The target is a DUF1214 domain-containing protein from Pseudomonadota: MPLPHNWTTVRNGAQFGTDYFTRTAVAKSNIYVNKPNEATYFYQDLDDTGARLNGSKRYTVTFDKGGPPVKGFWSLTLYDADHFFAPNEINRYSVGTKNKDLQPNSDGTLTIYVQPDAPSDPVQRANWLPSPKGADFSLYVRTYWPEQAILDGQWSPPAVKPVST

The starting antibody Fv, with heavy (H:) and light (L:) chains each numbered sequentially, is: VH: QVQLVQSGAEVKKPGASVKVSCKASGYTFTYHSMHWVRQAPGQGLEWMGRISPSEGTTKYAPRLQDRVTMTRDTSTSTVYMELSSLRSEDTAVYYCARPARFEGLDYWGQGTTVTVSS VL: DVVMTQSPLSLPVTLGQPASISCKSSQSVNEDEPIGSLHWFQQRPGQSPRRLIYKVSNRASGVPDRFSGSGSGTDFTLKISRVEAEDVGVYYCMQIPPYSTTFGQGTRLEIK

Co-folded model of the target and the binder:
């Protein structure tokens, strides 16, 4: 049974759920070659327990070593419930490949801290994506020039995990 | 299908207030914000603000923020826009409009004419 | 605040000929964001506005392929390849920046 909080995939203006990625457009030809400007998006409104993402809680999103499988670049972006950027003190609305100051974990994974207040630990603060205090929000993963695993629907972003107390 | 149905035309005197309603149907009301846009006779579109129905949080255009209040009633799927201390320049058609997740304002109400005259 | 400036403000066009409308923003539109972008609306006489183009270049459902949008940064263009009588109306660009929404002044398209 599919998890109710799986990320929703969007490509080429079409919206695909976790139950379906139309494989005929992607898997029909062994000569299909993705293009540098091709993008696939994923969005998530829920944490891994199925609860609405809200700035009253803290969350982590941990990417595997190397991040999403792209030939180009990727980002994790936060939008408020109305799909505007959430104002914050550091004017940070996304993190990803273009952020040179992100601090990987010792195993090479990358943890992003999604919370309204800055983490006190400097390493965690480098990886902070501010959320709107007390308000609902959504997360988006954008992948540019995605590798075949993304195009085939076999890769999805990591779970959004709420942090206990 | 998505529908936004607004309340009827209003005639007001300067200094009064007006409250326009916008009833939504055809989608989950709390999943989309609602924007208000007005248009004075012969003029362009002016964004007034928006409300998130799930939390009731608002953002208003700076020129109007001292006079505009937006509220909602989730039990009736209705958004309200109230504009106080009316002046003749507030004479306009007032529209509610729903944003799509990626795609700007995809559905608009039919408009409510508010006339402010002495 | 972001200011959207359209030109021309009045655009008389001969039936069947192309039309082009410019929209310039006072701040760069971030094309990397899936939501924060530039959109175009059409308002026919006596009607509510309707969405025409979203995210710079994507046509809304039911919009004919003679309409196209392009641009990046601060400069955006709406084109109509062959103007038809039903295209009469006012065209607005709109930006949804991170904190507010603003419209251009509108461009009135008329048949001459």
């Amino acid at each position: 049974m599919p998890l109710p909080h799986n990320w929703t995939t969007v490509r080429n203006g079409a919206q695909f759920g976790t139950d379906y990625f139309t494989r005929t457009a992607v898997a029909k030809s062994n000569i299909y070659v993705n293009k540098p400007n091709e993008a696939t998006y994923f969005y998530q409104d829920l944490d891994d327990t199925g609860a609405r993402l809200n700035g009253s809680k803290r969350y982590t999103v941990t990417f595997d070593k190397g991040g999403p499988p792209v030939k180009g670049f990727w980002s994790l972006t936060l939008y408020d419930a109305d799909h505007f950027f959430a104002p914050n003190e550091i004017n940070r609305y996304s993190v990803g490949t273009k952020n040179k100051d992100l601090q990987p974990n010792s195993d090479g994974t990358l943890t992003i801290y999604v919370q309204p207040d800055a983490p006190s630990d400097p390493v965690q603060r480098a990886n902070w994506l501010p959320s709107p205090k007390g308000a609902d929000f959504s997360l988006y993963v954008r992948t540019y020039w995605p590798e075949q695993a993304i195009l085939d629907g076999q890769w999805s972003p990591p779970a959004v995990k709420p942090v206990s107390t | 299908q998505v529908q936004l149905v607004q309340s009827g035309a209003e005639v007001k005197k300067p200094g009064a207030s007006v409250k326009v309603s916008c009833k939504a149907s055809g989608y989950t009301f709390t999943y989309h914000s609602m924007h208000w846009v007005r248009q004075a006779p012969g003029q362009g579109l002016e964004w007034m603000g928006r409300i998130s129905p799930s939390e009731g949080t608002t953002k208003y255009a700076p020129r109007l923020q001292d006079r505009v209040t937006m509220t909602r009633d989730t039990s009736t799927s209705t958004v309200y826009m109230e504009l106080s201390s009316l002046r003749s320049e507030d004479t306009a058609v007032y529209y509610c409009a729903r944003p799509a997740r990626f795609e700007g304002l995809d559905y608009w109400g039919q408009g409510t004419t508010v006339t402010v005259s002495s | 605040d972001v200011v959207m400036t359209q030109s021309p403000l009045s655009l008389p066009v001969t039936l069947g000929q192309p039309a082009s409308i410019s929209c310039k923003s006072s701040q760069s539109v971030n094309e990397d964001e899936p939501i924060g972008s530039l959109h175009w609306f059409q308002q026919r006489p006596g009607q509510s506005p309707r969405r025409l183009i979203y995210k710079v270049s994507n046509r809304a459902s039911g919009v004919p392929d003679r309409f196209s949008g392009s641009g990046s940064g601060t400069d955006f263009t709406l084109k109509i390849s062959r103007v038809e009588a039903e295209d009469v109306g006012v065209y607005y660009c709109m930006q949804i920046p991170p904190y507010s929404t603003t419209f251009g002044q509108g461009t009135r398209l008329e048949i001459k």

Every structure and outcome here is predicted by computation, and none is measured.

What happens when H:R50F, H:R101E and H:F102I are made together? H:Arg50 forms a salt bridge with target Asp82, and H:Arg101 forms one with Asp45 while hydrogen-bonding to His83 and Tyr140. H:Phe102 rests against target Val10, Tyr43 and Tyr140. The candidate scores below the starting design, which remains the incumbent. No reliable binding mode emerges. Placing a glutamate near Asp45 probably hurts, but any of the substitutions could contribute.

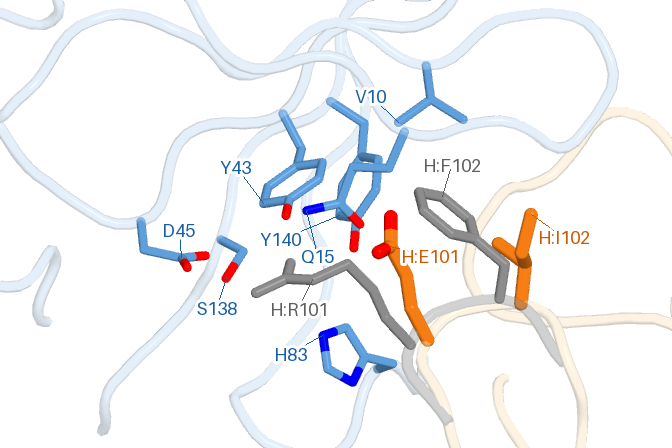
H:R101E and H:F102I near target Val10, Tyr43, Asp45 and Tyr140, with old side chains gray, new ones orange and target residues blue. Only one of the repeated predictions is pictured each time, with dashes for its possible hydrogen bonds; only those that persist from model to model count as bonds in the text.

How do L:E31D and L:P97G fare? L:Glu31, in CDR-L1, has no stable contact, and L:Pro97, in CDR-L3, only grazes target Phe84. The pair is predicted to strengthen binding and is carried forward. The binder shifts, and L:Asp31 lies against target Phe16 and hydrogen-bonds to the Gly17 backbone. The shorter acid may fit better there, or glycine may let its loop relax.

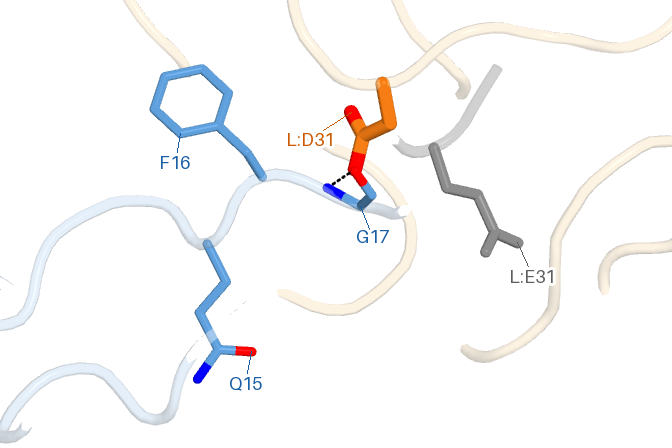
L:E31D beside target Gln15, Phe16 and Gly17.

What do L:P34L and L:I35L do to CDR-L1? L:Pro34 touches target Tyr79, His83 and Tyr140, while L:Ile35 touches His83 and Phe84. The modelled interface deteriorates, so the incumbent stays. L:Leu34 meets target Phe85 and Tyr93 instead, and L:Leu35 finds no lasting partner. Proline's compact, rigid ring may be what seats this loop among the aromatic side chains.

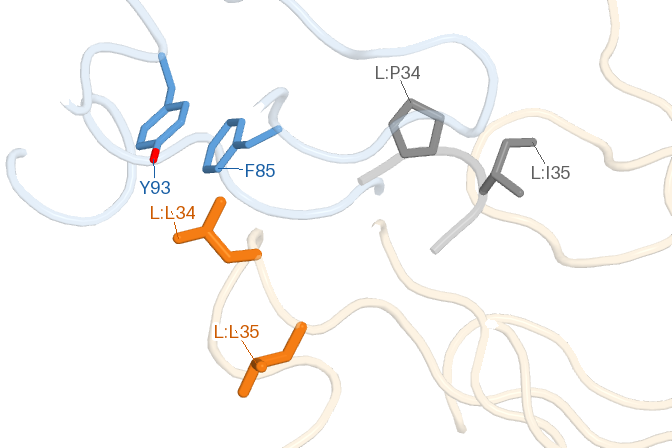
L:P34L and L:I35L with target Phe85 and Tyr93.

What follows from combining L:Y54F with the reversion L:G97P? The framework residue L:Tyr54 contacts target Ala14, and L:Gly97 brushes Phe84. This candidate is expected to be a weaker binder and is dropped. The restored proline does reach Phe84, but L:Phe54 has no stable contact, and L:Pro34 loses target His83. Either the missing hydroxyl or the stiffer loop could be responsible.

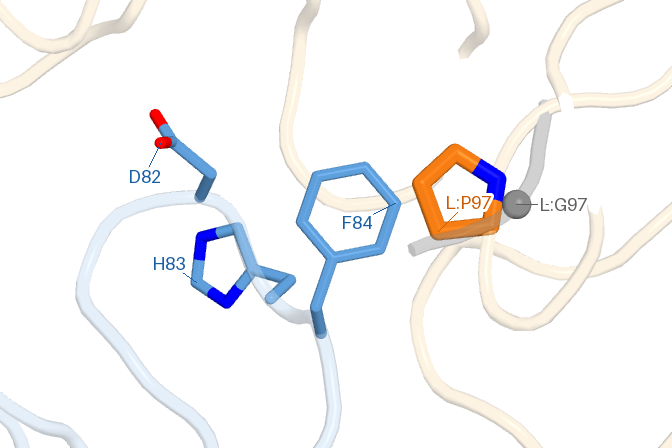
L:G97P near target Asp82, His83 and Phe84.

How does the interface respond to L:G36F and L:K55N? L:Gly36 scarcely reaches target Phe84, while L:Lys55, in CDR-L2, lies against Phe16. The substitutions are predicted to weaken binding and are not kept. L:Phe36 meets target Tyr79 and L:Asn55 hydrogen-bonds to the Gly13 backbone, but L:Glu33 and L:Pro34 lose their packing against Tyr79. The bulky ring may simply displace its neighbours.

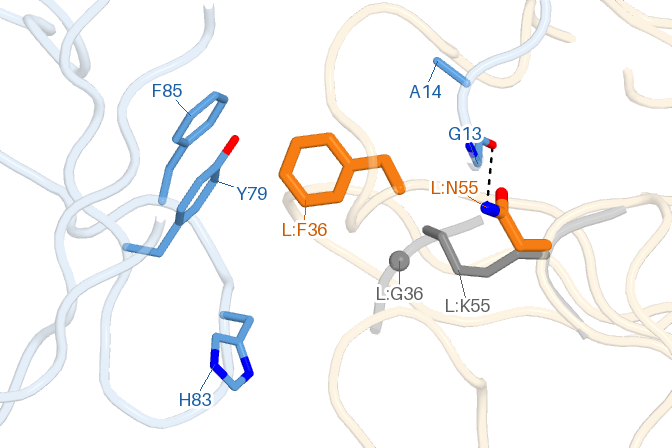
L:K55N and L:G36F with target Gly13, Ala14, Tyr79 and His83.

What comes of H:F102S with L:I35V? H:Phe102, in CDR-H3, now sits among target Val10, Ala14, Phe16 and Tyr140, and L:Ile35 contacts His83 and Phe84. The candidate scores far below the incumbent and is discarded. It cannot be placed on the target with confidence. Small, polar serine seems a poor match for that largely hydrophobic patch, although the valine's effect is not separated.

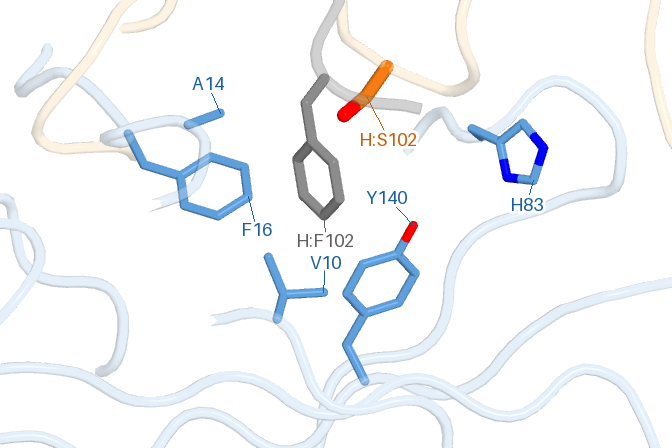
H:F102S among target Val10, Ala14, Phe16 and Tyr140.

What about H:F102L alone? The ring being replaced contacts the same patch, from target Val10 to Tyr140. The substitution is predicted to be severely damaging, and phenylalanine stays. Again there is no dependable bound structure. Because leucine is also nonpolar, hydrophobicity appears insufficient: the site probably needs the reach and flat face of an aromatic ring.

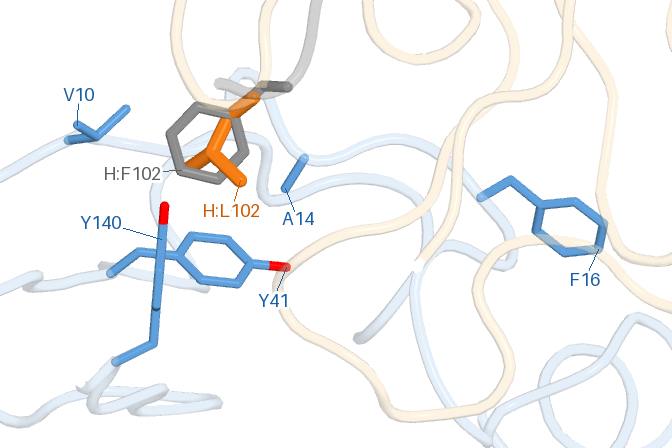
H:F102L with target Val10, Phe16, Tyr41 and Tyr140.

How does the neighbouring H:R101L behave? H:Arg101 lies against target Tyr43 and His83, pairs with Asp45 and hydrogen-bonds to Tyr140. Predicted binding weakens greatly, so arginine is retained. The candidate's position on the target is uncertain. Leucine could offer some packing, but its side chain supplies neither charge nor hydrogen bonds, which likely explains the loss.

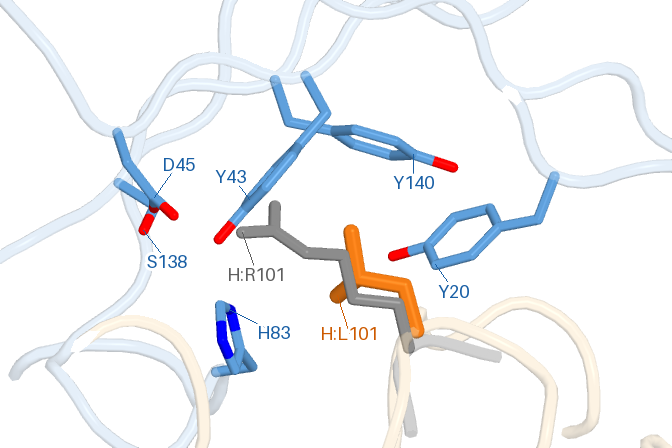
H:R101L near target Tyr43, Asp45, His83 and Tyr140.

What is the combined effect of H:S54L, H:F102V and L:P98M? H:Ser54 hydrogen-bonds to target Asp136, H:Phe102 occupies its hydrophobic patch, and L:Pro98 leans on target Phe84. A much weaker binder is expected, and the incumbent stands. No trustworthy arrangement is found. Given the result for H:F102L, losing the ring may be enough, though the other substitutions could add to the cost.

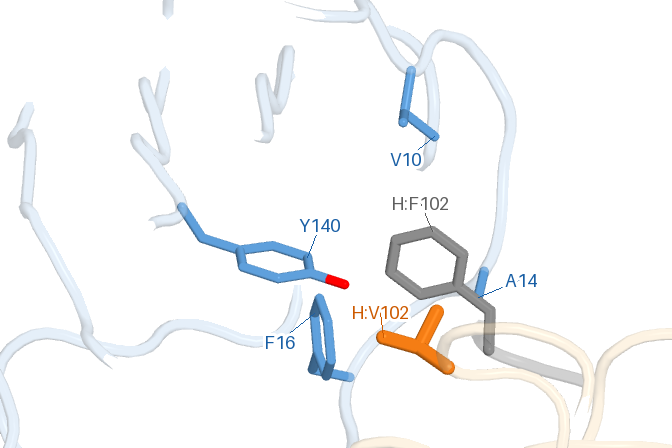
H:F102V beside target Val10, Ala14, Phe16 and Tyr140.

What does H:R50G do in CDR-H2? In the incumbent, H:Arg50 touches target Phe84 and lacks its original salt bridge. The substitution is predicted to be tolerated, scoring about the same, and is not adopted. H:Gly50 makes no stable contact, but the binder shifts so that H:Ser33 hydrogen-bonds to target Asp82 and CDR-H3 gains packing. These gains may offset the missing side chain.

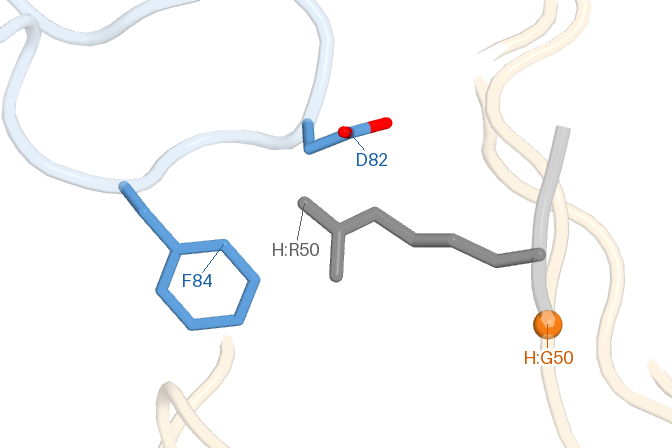
H:R50G with target Asp82 and Phe84.

Where does L:N30D lead? L:Asn30, in CDR-L1, makes only glancing contact with target Asp19. The candidate scores above the incumbent and replaces it. L:Asp30 has no steady partner, while H:Phe102 gains target Tyr41 and L:Glu33 loses its packing against Tyr79. These contacts do not clearly explain the gain.

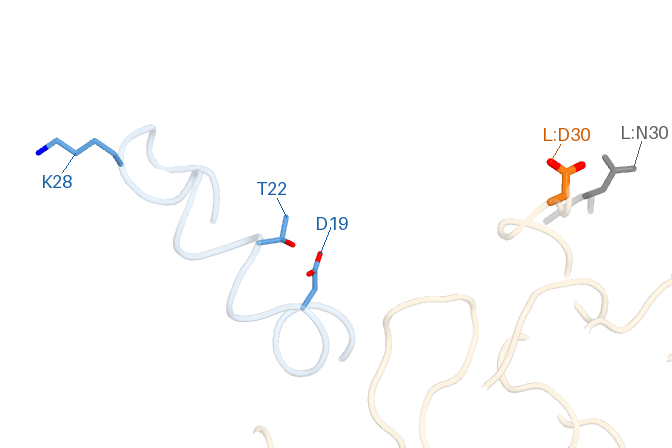
L:N30D with target Asp19, Thr22 and Lys28.

How do H:S52T and L:I35G work out? H:Ser52 hydrogen-bonds to target Asp82, and L:Ile35 rests on His83 and Phe84. The modelled interface improves, and both are kept. H:Thr52 preserves the Asp82 bond, L:Gly35 forms a backbone-to-backbone hydrogen bond with His83, and L:Asp32 and L:Glu33 gain contacts with target Tyr79. Removing the isoleucine side chain may let CDR-L1 approach more closely, though threonine could share the credit.

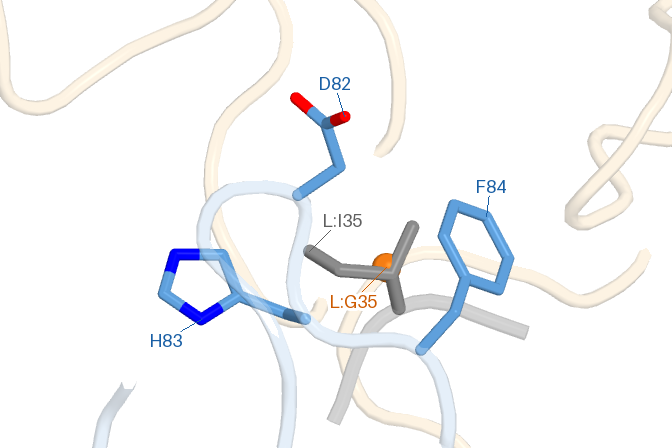
L:I35G beside target Asp82, His83 and Phe84.

What does L:P98L change? L:Pro98, in CDR-L3, sits against target Phe84. The substitution is predicted to be damaging, so proline remains. Leucine still touches Phe84, but the binder moves, separating L:Asp32 from target Phe85 and L:Lys55 from target Tyr20. Proline may hold a loop shape that supports contacts elsewhere.

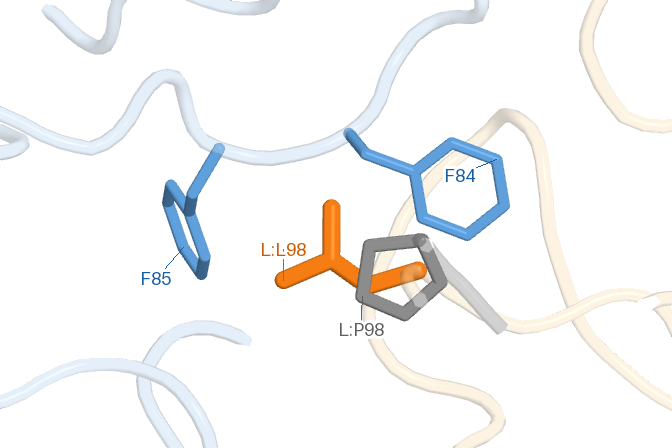
L:P98L near target Phe84 and Phe85.

What results from H:E55S, L:S37G and L:S100L? H:Glu55 touches target Ala135 and hydrogen-bonds to the Asp136 backbone, close to that residue's negative charge. Neither light-chain serine has a stable contact. The combination is predicted to be advantageous and becomes the incumbent. None of the new residues engages the target steadily. Relief of charge repulsion is a plausible reason, but indirect effects of the light-chain substitutions cannot be excluded.

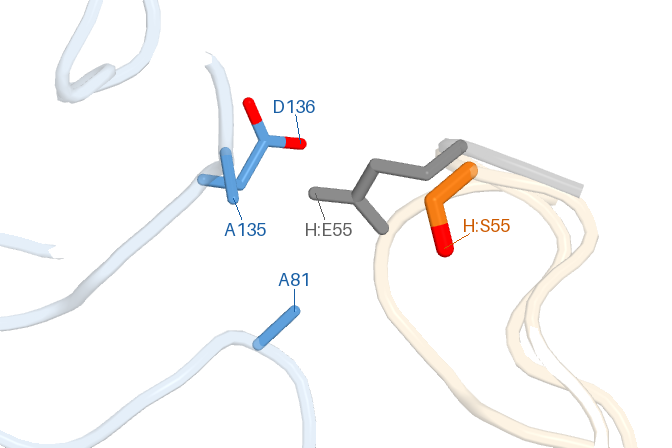
H:E55S with target Ala81, Ala135 and Asp136.

The best design carries H:S52T, H:E55S, L:N30D, L:E31D, L:I35G, L:S37G, L:P97G and L:S100L. It scores far above the start, and its interface is predicted with confidence. Its sequence is: VH: QVQLVQSGAEVKKPGASVKVSCKASGYTFTYHSMHWVRQAPGQGLEWMGRITPSSGTTKYAPRLQDRVTMTRDTSTSTVYMELSSLRSEDTAVYYCARPARFEGLDYWGQGTTVTVSS VL: DVVMTQSPLSLPVTLGQPASISCKSSQSVDDDEPGGGLHWFQQRPGQSPRRLIYKVSNRASGVPDRFSGSGSGTDFTLKISRVEAEDVGVYYCMQIGPYLTTFGQGTRLEIK

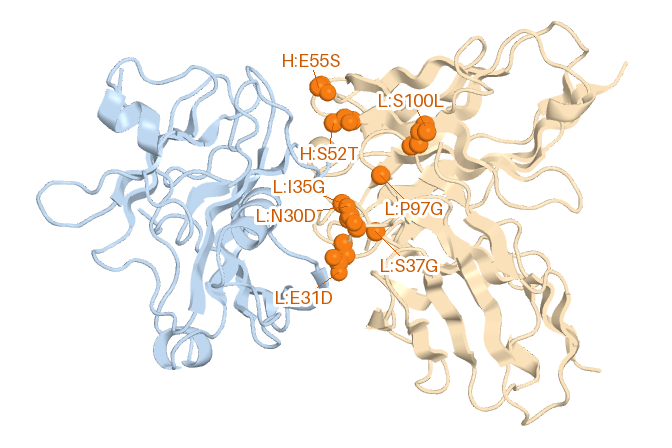
The final complex, with the target pale blue, the binder pale orange and side chains that differ from the start as orange spheres.

Against this target, the predictions favor a CDR-H3 with a long, positive side chain next to an aromatic one. H:Arg101 pairs with target Asp45 and hydrogen-bonds to Tyr140, while H:Phe102 covers Val10, Tyr43 and Tyr140. Leucine at either position is predicted to weaken binding sharply.

They also favor a close light-chain fit around target Tyr79, His83, Phe84 and Phe85. L:Pro34 and L:Pro98 supply compact packing, L:Gly35 offers its backbone, and L:Asp32 and L:Glu33 add packing and hydrogen bonds. In the heavy chain, H:Tyr31 rests on target Arg52, and the hydroxyl-bearing H:Thr52 meets target Asp82. H:Arg50 pairs with that aspartate too, although it appears dispensable in an earlier incumbent.

The predictions argue against losing the CDR-H3 charge or ring and against leucine in place of L:Pro98. Less certainly, since those substitutions come in groups, they discourage bulky replacements from L:Pro34 to L:Gly36 and an acidic side chain beside target Asp136.